# A minibinder against ribosomal protein eS4

The target was small ribosomal subunit protein eS4 from Candidatus Altarchaeales.

Target sequence: MHTKRISAGFGKYPKKLSTPRGPHKKDESFPLTYVIRDMLKFADNSRETDKILREGNVLVDGRMIKDGNFGIGIMDVLSFPKINKHYRLVPSTIKSRNLLLKETSEEEAKFKLAKVTEKHIVKGNKIQISTEDGYSFLINKNDDNAKINTKDTIVFDISSKKKAIKEILKFKEGAIALIIKGRNKGKEGKIVNITEGTKNIPSSTKVGDIETSTEYVLVIGEETPLIQITSLTPQP

Starting binder sequence: QYYSIDDAPNMTLKEFKEFLYKVKGERGKRLFAILKKALKESKTAEELKEKLKFSASLIMQIFIDKNAERLLKEQ

Structure prediction before any mutation:
């Protein structure tokens, strides 16, 4: 067996599967059954996969998921506690593949990186933060974490029920970012320049020597990445 | 016809062979052949687990995770 450091599966989405459930958009996610059976090849068929799930062998972002139609997507953490194996879904640089599973350490699997998409002032002197993949946080305005803005990355603990905030990664020049969509997905680099958008031209961000839409940029570190993603370019 | 992944940790190698052949047929024979080769080529439990992580179903990984040291001694 020669090593293929590629993802556990190849990115072709099977024709006419049921619509995935969950917080991810359906065209940006895969059913958990597909990931286990076809990407990881941990099971031969749906029946075996459903058995694995129903017996409580699988965590997504630290939560036991028993539904094979649950959709998982970019930056989700997939864990198999009985064998102490953890994976993060990351963008693939391969044109025909949207995602790959990057095996990750037990330590890296304890936290999730999520892009902030909404910030609202709510009653009680608090703000509500929403992330791209459907998480919400309620933060007192007096808390230092209240300085978080859209496009920033929230880093939070998924090993406990409380989803405690570990760190805020600011969207700014000098930060380390990952491109999560578009023709340059899977590439990472330092934010060199940010060009504000106008009515007619969306904001763009230069990541290393790559210009891309700001919408496609996820901050993953201040000076160095918090997670290992540099192996996102699998061999053919 | 049906199995639980909880059955695997307590099997002997012979029982696991018979189980794989019964439940997975020809694929079970190929999986068992891969396991036997990896056992012959490995000196530590960690080598065995590493050789099998990309070519093994979850049930085989659970079996090996529980039994690797015992199986290597039995050689």

Every structure and outcome described here was predicted by computation, and none was measured.

1. The starting design served as the first template. Ile5Arg changed a residue in the binder's first helix that packed against target Asn57. The variant was disfavored by the calculation and set aside. Its position on the target became uncertain, perhaps because a charged side chain was poorly suited to a spot near target Lys82.

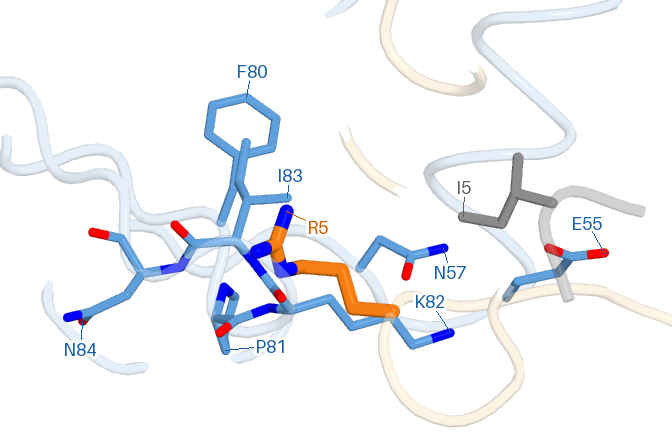
Ile5Arg laid onto the template's pose near target Glu55, Asn57 and Lys82, with the old side chain gray, the new one orange and target residues blue. These views use one predicted model apiece and draw its polar contacts as dashes; only those that persist from model to model count as bonds in the text.

2. Tyr3Asn replaced a tyrosine in the binder's N-terminal loop that rested on target Glu48 and hydrogen-bonded to it. Weaker binding was predicted, and Tyr3 stayed. No reliable arrangement of the complex emerged; asparagine probably lacked the reach and broad face of the ring.

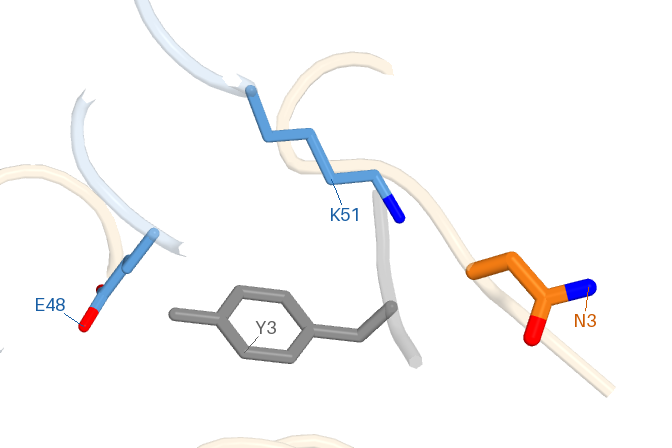
Tyr3Asn with target Glu48 and Lys51.

3. In the third helix, Arg27Phe removed a side chain that lay against target Asp44 and formed a salt bridge with it. The calculation disfavored this variant, which was dropped. The binding mode was left unresolved, plausibly because a neutral ring could not replace the charge pairing.

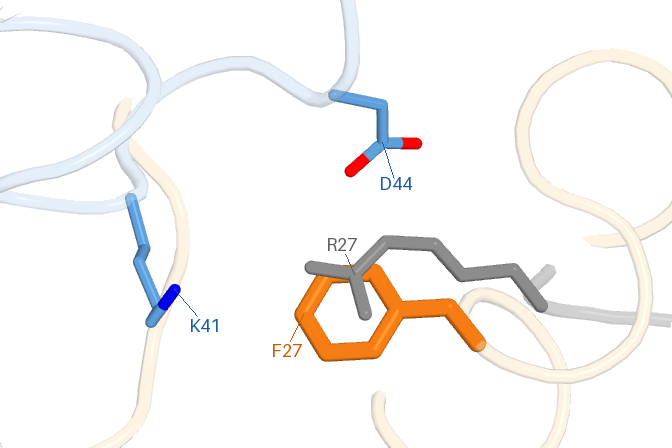
Arg27Phe with target Lys41 and Asp44.

4. Asp65His altered a fifth-helix residue that only grazed target Lys82 and Ile83. This variant was predicted to bind more tightly and became the template. Histidine packed against both residues, suggesting that its ring covered surface the short carboxylate had left open. Binder Ile62 also gained contact with target Ile83, while binder Tyr3 shifted its packing from target Glu48 to Lys51.

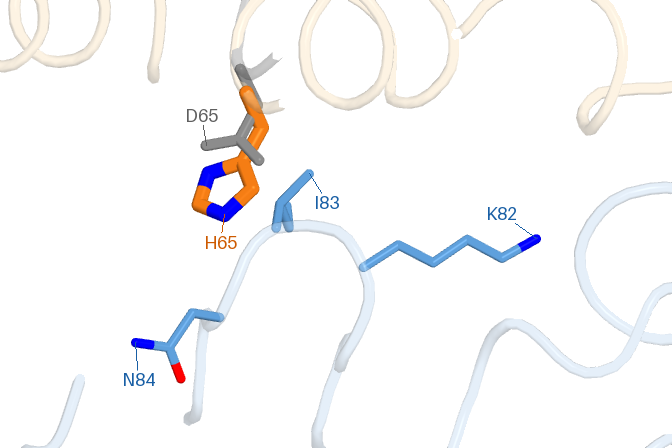
Asp65His with target Lys82, Ile83 and Asn84.

5. Ser4, just ahead of the binder's first helix, hydrogen-bonded to target Glu55 and was mutated in Ser4Ile. The variant was strongly disfavored by the calculation and discarded. It could not be placed with confidence. Isoleucine had no hydroxyl to offer, and its branched hydrocarbon was probably a poor neighbor for the carboxylate.

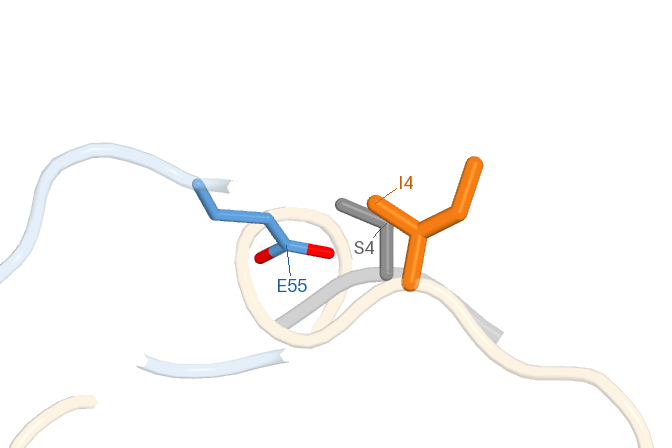
Ser4Ile with target Glu55.

6. Ile5Ala shortened a side chain that, in the current template, packed on target Ile52 and Glu55, while its backbone hydrogen-bonded to Glu55. Binding was predicted to be much weaker, so the template was kept. The complex again lacked a dependable geometry. Together with the arginine result, this suggested that position 5 needed nonpolar bulk.

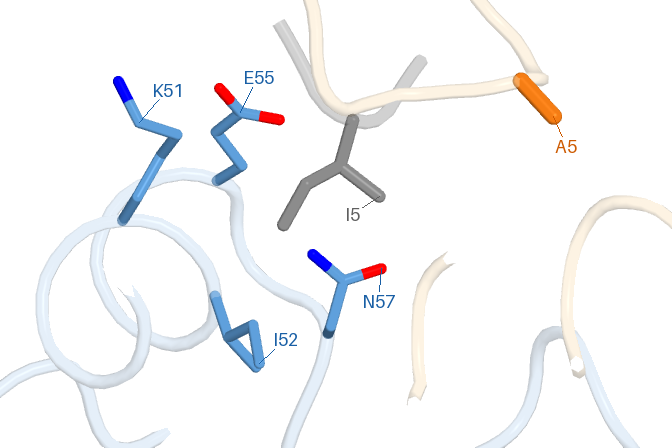
Ile5Ala laid onto the template's pose near target Lys51, Ile52, Glu55 and Asn57.

7. Ser57Asn enlarged a residue in the loop before the binder's fifth helix, where serine had only marginal contact with target Lys41, Phe42 and Glu48. Predicted binding was essentially unchanged, and the mutation was not adopted. Asparagine packed on target Phe42 and hydrogen-bonded to Glu48, but the cost of taking its amide out of water may have offset these gains.

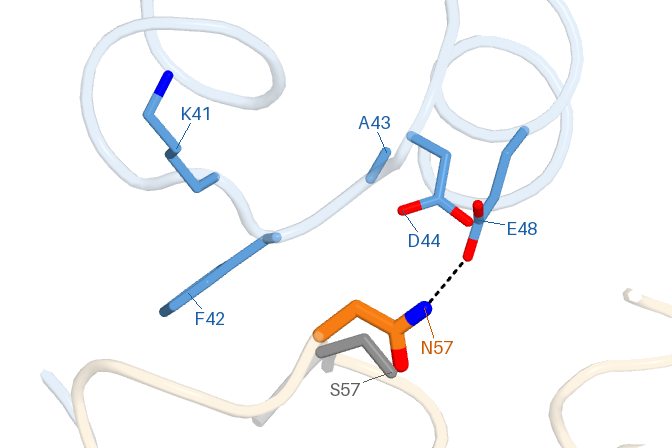
Ser57Asn with target Lys41, Phe42 and Glu48.

8. Asp6Arg reversed a charge in the first helix, where the aspartate formed a salt bridge with target Lys82 but also lay near the like-charged Glu55. The calculation disfavored the variant heavily, and Asp6 was retained. No trustworthy pose was found. Setting a positive charge against Lys82 apparently cost more than any relief near Glu55 could repay.

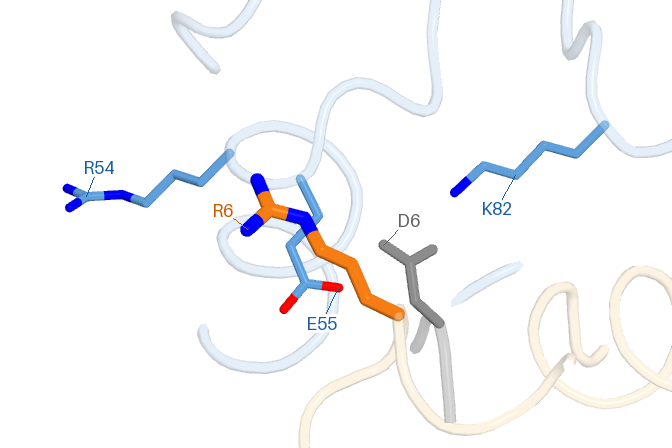
Asp6Arg with target Arg54, Glu55 and Lys82.

9. Ser57Leu put a hydrocarbon side chain in place of the serine that skirted target Lys41, Phe42 and Glu48. Favored by the calculation, this variant became the new template. Leucine packed on target Phe42 and Ala43, a nonpolar patch that probably suited it better than the similarly sized asparagine. Binder Tyr3 moved back from target Lys51 to Glu48, and binder Ile5 lost its packing on target Glu55.

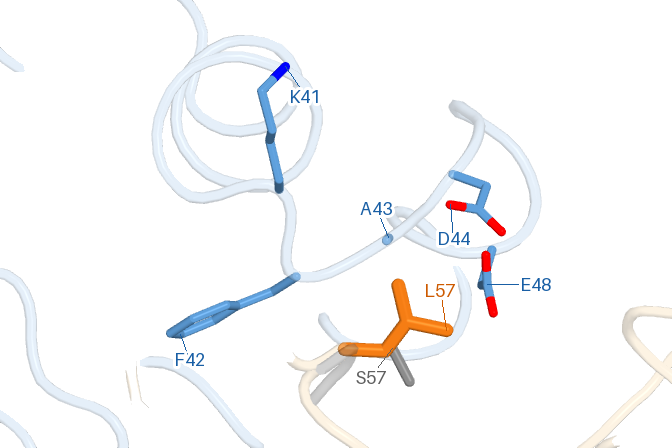
Ser57Leu with target Phe42, Ala43 and Asp44.

10. In the fourth helix, Lys53Tyr replaced the salt-bridge partner of target Glu103. The calculation showed no clear preference, and the template stood. Tyrosine packed on target Arg5 and Lys85 and hydrogen-bonded to Tyr87, which may have roughly balanced the lost ion pair. Binder Tyr3 also traded its contacts with target Glu48 for a backbone hydrogen bond to Lys51.

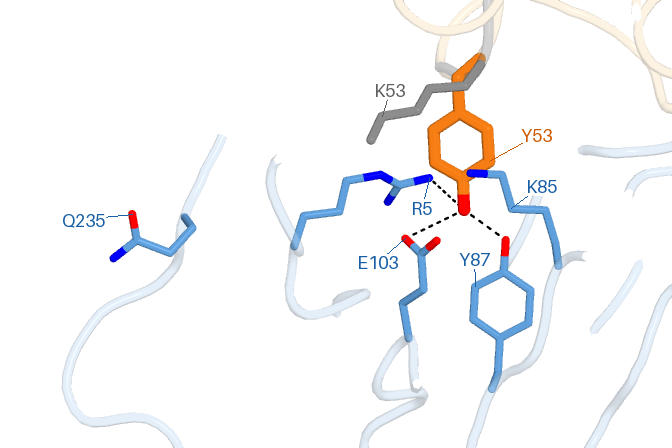
Lys53Tyr with target Arg5, Lys85, Tyr87 and Glu103.

11. Phe54Trp enlarged a binder loop residue that leaned on Pro236, at the end of the target chain. The variant was predicted to bind about as well as the template and was not carried forward. Tryptophan rested on target Gln235 instead, seemingly exchanging one peripheral contact for another.

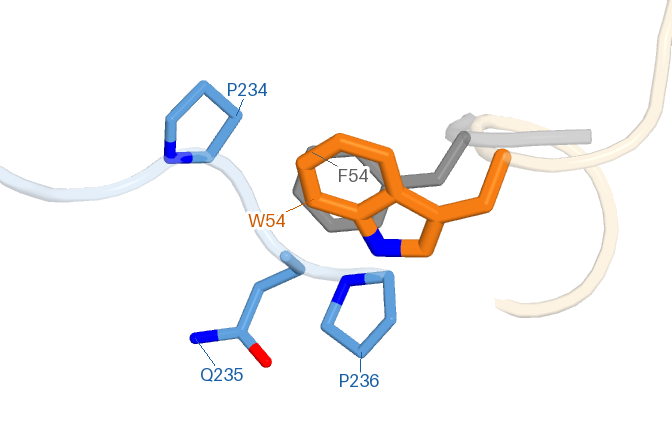
Phe54Trp with target Pro234, Gln235 and Pro236.

12. Leu58Ile changed a fifth-helix residue that sat among target Phe42, Ile52, Phe80 and Ile83 and shared a backbone-to-backbone hydrogen bond with Phe42. The variant was predicted to bind far more weakly and was abandoned. Isoleucine kept all the same partners, so the contacts did not explain the loss. Branching close to the backbone may have fitted this hydrophobic pocket or the helix poorly.

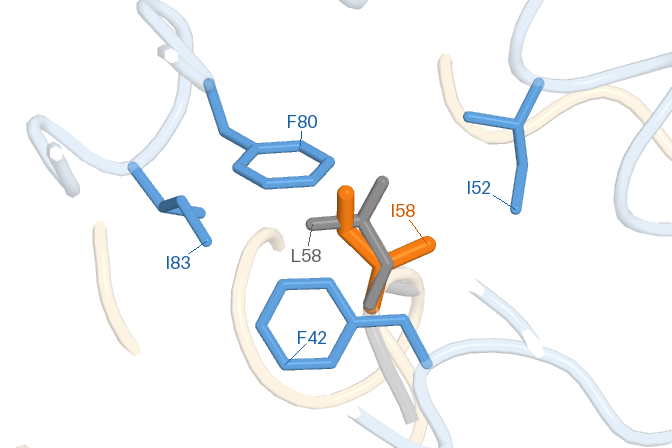
Leu58Ile with target Phe42, Ile52, Phe80 and Ile83.

13. Arg27Gly/Ala56Met changed both the arginine paired with target Asp44 and a loop alanine that brushed target Lys41 and Phe42. The pair was disfavored by the calculation, and neither mutation was kept. Glycine made no lasting contact, and methionine remained as marginal as alanine. Loss of the salt bridge would agree with variant 3, although the two effects could not be separated.

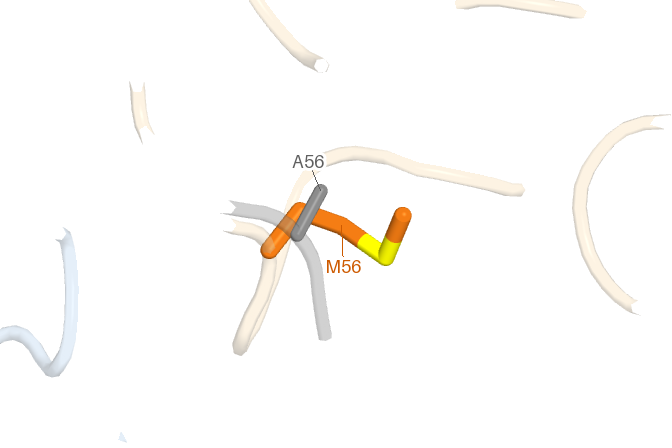
Ala56Met, with no target residue close enough to be drawn.

14. Ile5Phe introduced a ring where isoleucine packed on target Ile52 and hydrogen-bonded through its backbone to Glu55. Tighter binding was predicted, and the variant took over as template. Phenylalanine kept the hydrogen bond and spread across target Lys51, Ile52 and Glu55, probably covering the nonpolar parts of this helix more fully. Binder Tyr3 switched from target Glu48 to Lys51, binder Leu57 reached target Asp44, and binder Asp6 no longer lay close to target Glu55.

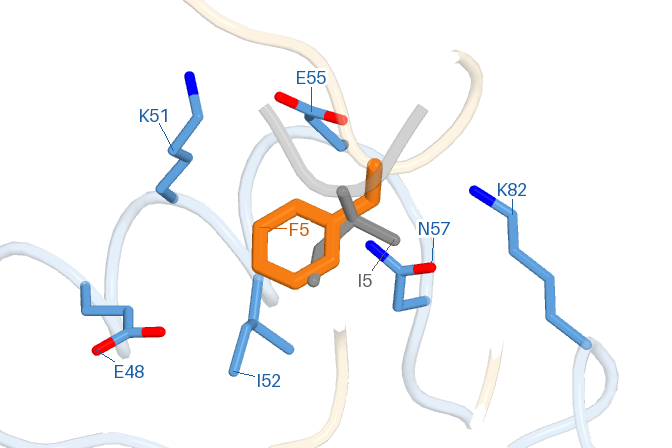
Ile5Phe with target Lys51, Ile52 and Glu55.

15. Lys24Tyr/Ile62Val altered a second-helix lysine that formed salt bridges with target Asp44 and Glu48, and a fifth-helix isoleucine that packed on target Lys82 and Ile83. The variant was predicted to bind more weakly, leaving the template in place. Tyrosine packed on Glu48 and hydrogen-bonded to it, while valine kept both of its neighbors. Binder Phe5 gained contact with target Asn57, but binder Leu57 lost target Asp44. The missing salt bridges were a plausible cause, though the smaller valine could also have contributed.

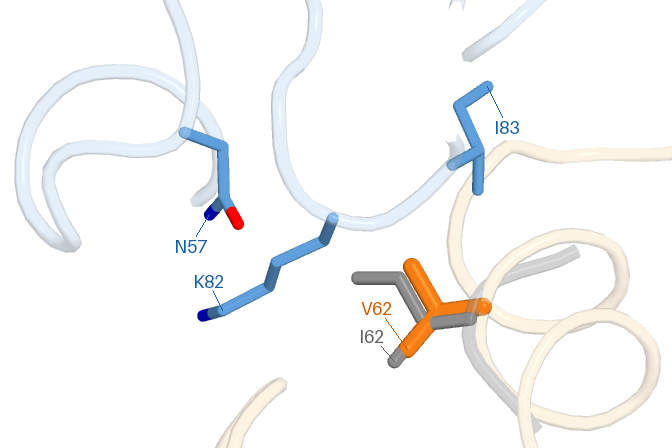
Ile62Val with target Asn57, Lys82 and Ile83.

16. Lys24Leu mutated the same lysine alone, removing the charge that paired with target Asp44 and Glu48. The calculation disfavored it, and it went no further. Leucine scarcely reached Glu48, and binder Leu57 again lost target Asp44. Binder Arg27 picked up a salt bridge with Glu48, which was apparently not enough to make up for the lysine.

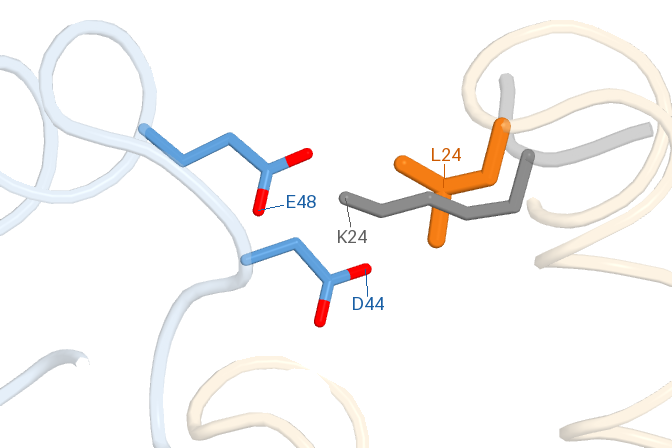
Lys24Leu with target Asp44 and Glu48.

17. Lys24Arg offered target Asp44 and Glu48 a different cation in place of their lysine partner. Predicted binding was weaker, so Lys24 remained. Both salt bridges survived, and the contacts gave little explanation beyond the loss of binder Leu57's packing on Asp44. That loss accompanied every replacement of Lys24, hinting that the lysine's shape mattered as well as its charge.

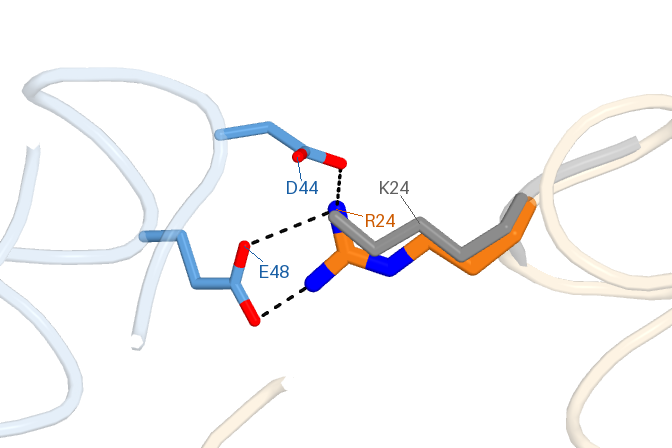
Lys24Arg with target Asp44 and Glu48.

18. Lys53Tyr/Leu58Phe changed the lysine paired with target Glu103 and the leucine lodged among target Phe42, Ile52, Asn57, Phe80 and Ile83. The combination was favored by the calculation, and both mutations were kept. Tyrosine packed on and hydrogen-bonded to target Tyr87 and Glu103. Phenylalanine retained the leucine's partners and its backbone bond to Phe42, while binder His65 gained a hydrogen bond to the backbone of target Ile83. The ring may have filled the pocket better, but neither mutation could be credited alone: Lys53Tyr had been neutral in an earlier template with different contacts, and Leu58Phe was never tried singly.

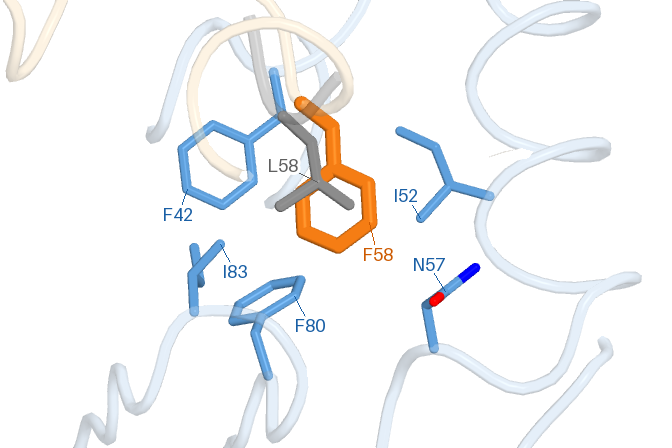
Leu58Phe with target Phe42, Ile52, Asn57, Phe80 and Ile83.

Variant 18 was the best design overall, carrying Ile5Phe/Lys53Tyr/Ser57Leu/Leu58Phe/Asp65His. It was predicted to bind far more tightly than the starting design, with a confidently modelled interface.

Final binder sequence: QYYSFDDAPNMTLKEFKEFLYKVKGERGKRLFAILKKALKESKTAEELKEKLYFSALFIMQIFIHKNAERLLKEQ

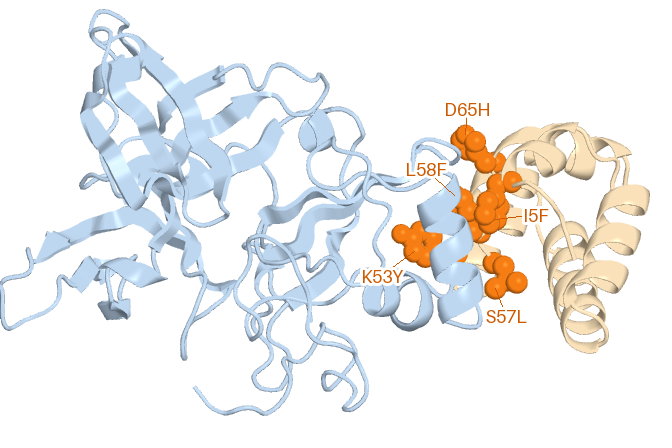
The final complex, with the target pale blue, the binder pale orange and the side chains that differ from the start as orange spheres.

Against this target, the predictions favored large nonpolar side chains on the hydrophobic surface formed by target Phe42, Ile52, Phe80 and Ile83. The best design placed binder Phe58 in that pocket, Leu57 on target Phe42 and Ala43, and Phe5 across target Lys51, Ile52 and Glu55. Binder Gln61, Ile62 and His65 covered the area around target Ile83, with histidine preferred to aspartate at position 65. Tyrosine at binder position 53 was tolerated alone and favored together with Phe58.

Around this core, the calculation favored keeping complementary polar groups: binder Ser4 for target Glu55, Asp6 for target Lys82, Lys24 for target Asp44 and Glu48, and Arg27 for target Asp44. It also preferred tyrosine to asparagine at binder position 3. The binder changes it most strongly disfavored were isoleucine at positions 4 or 58, alanine at position 5 and charge reversal at position 6. Arginine at position 5, removal of the charge at position 27 and replacement of Lys24, even by arginine, were also predicted to weaken binding.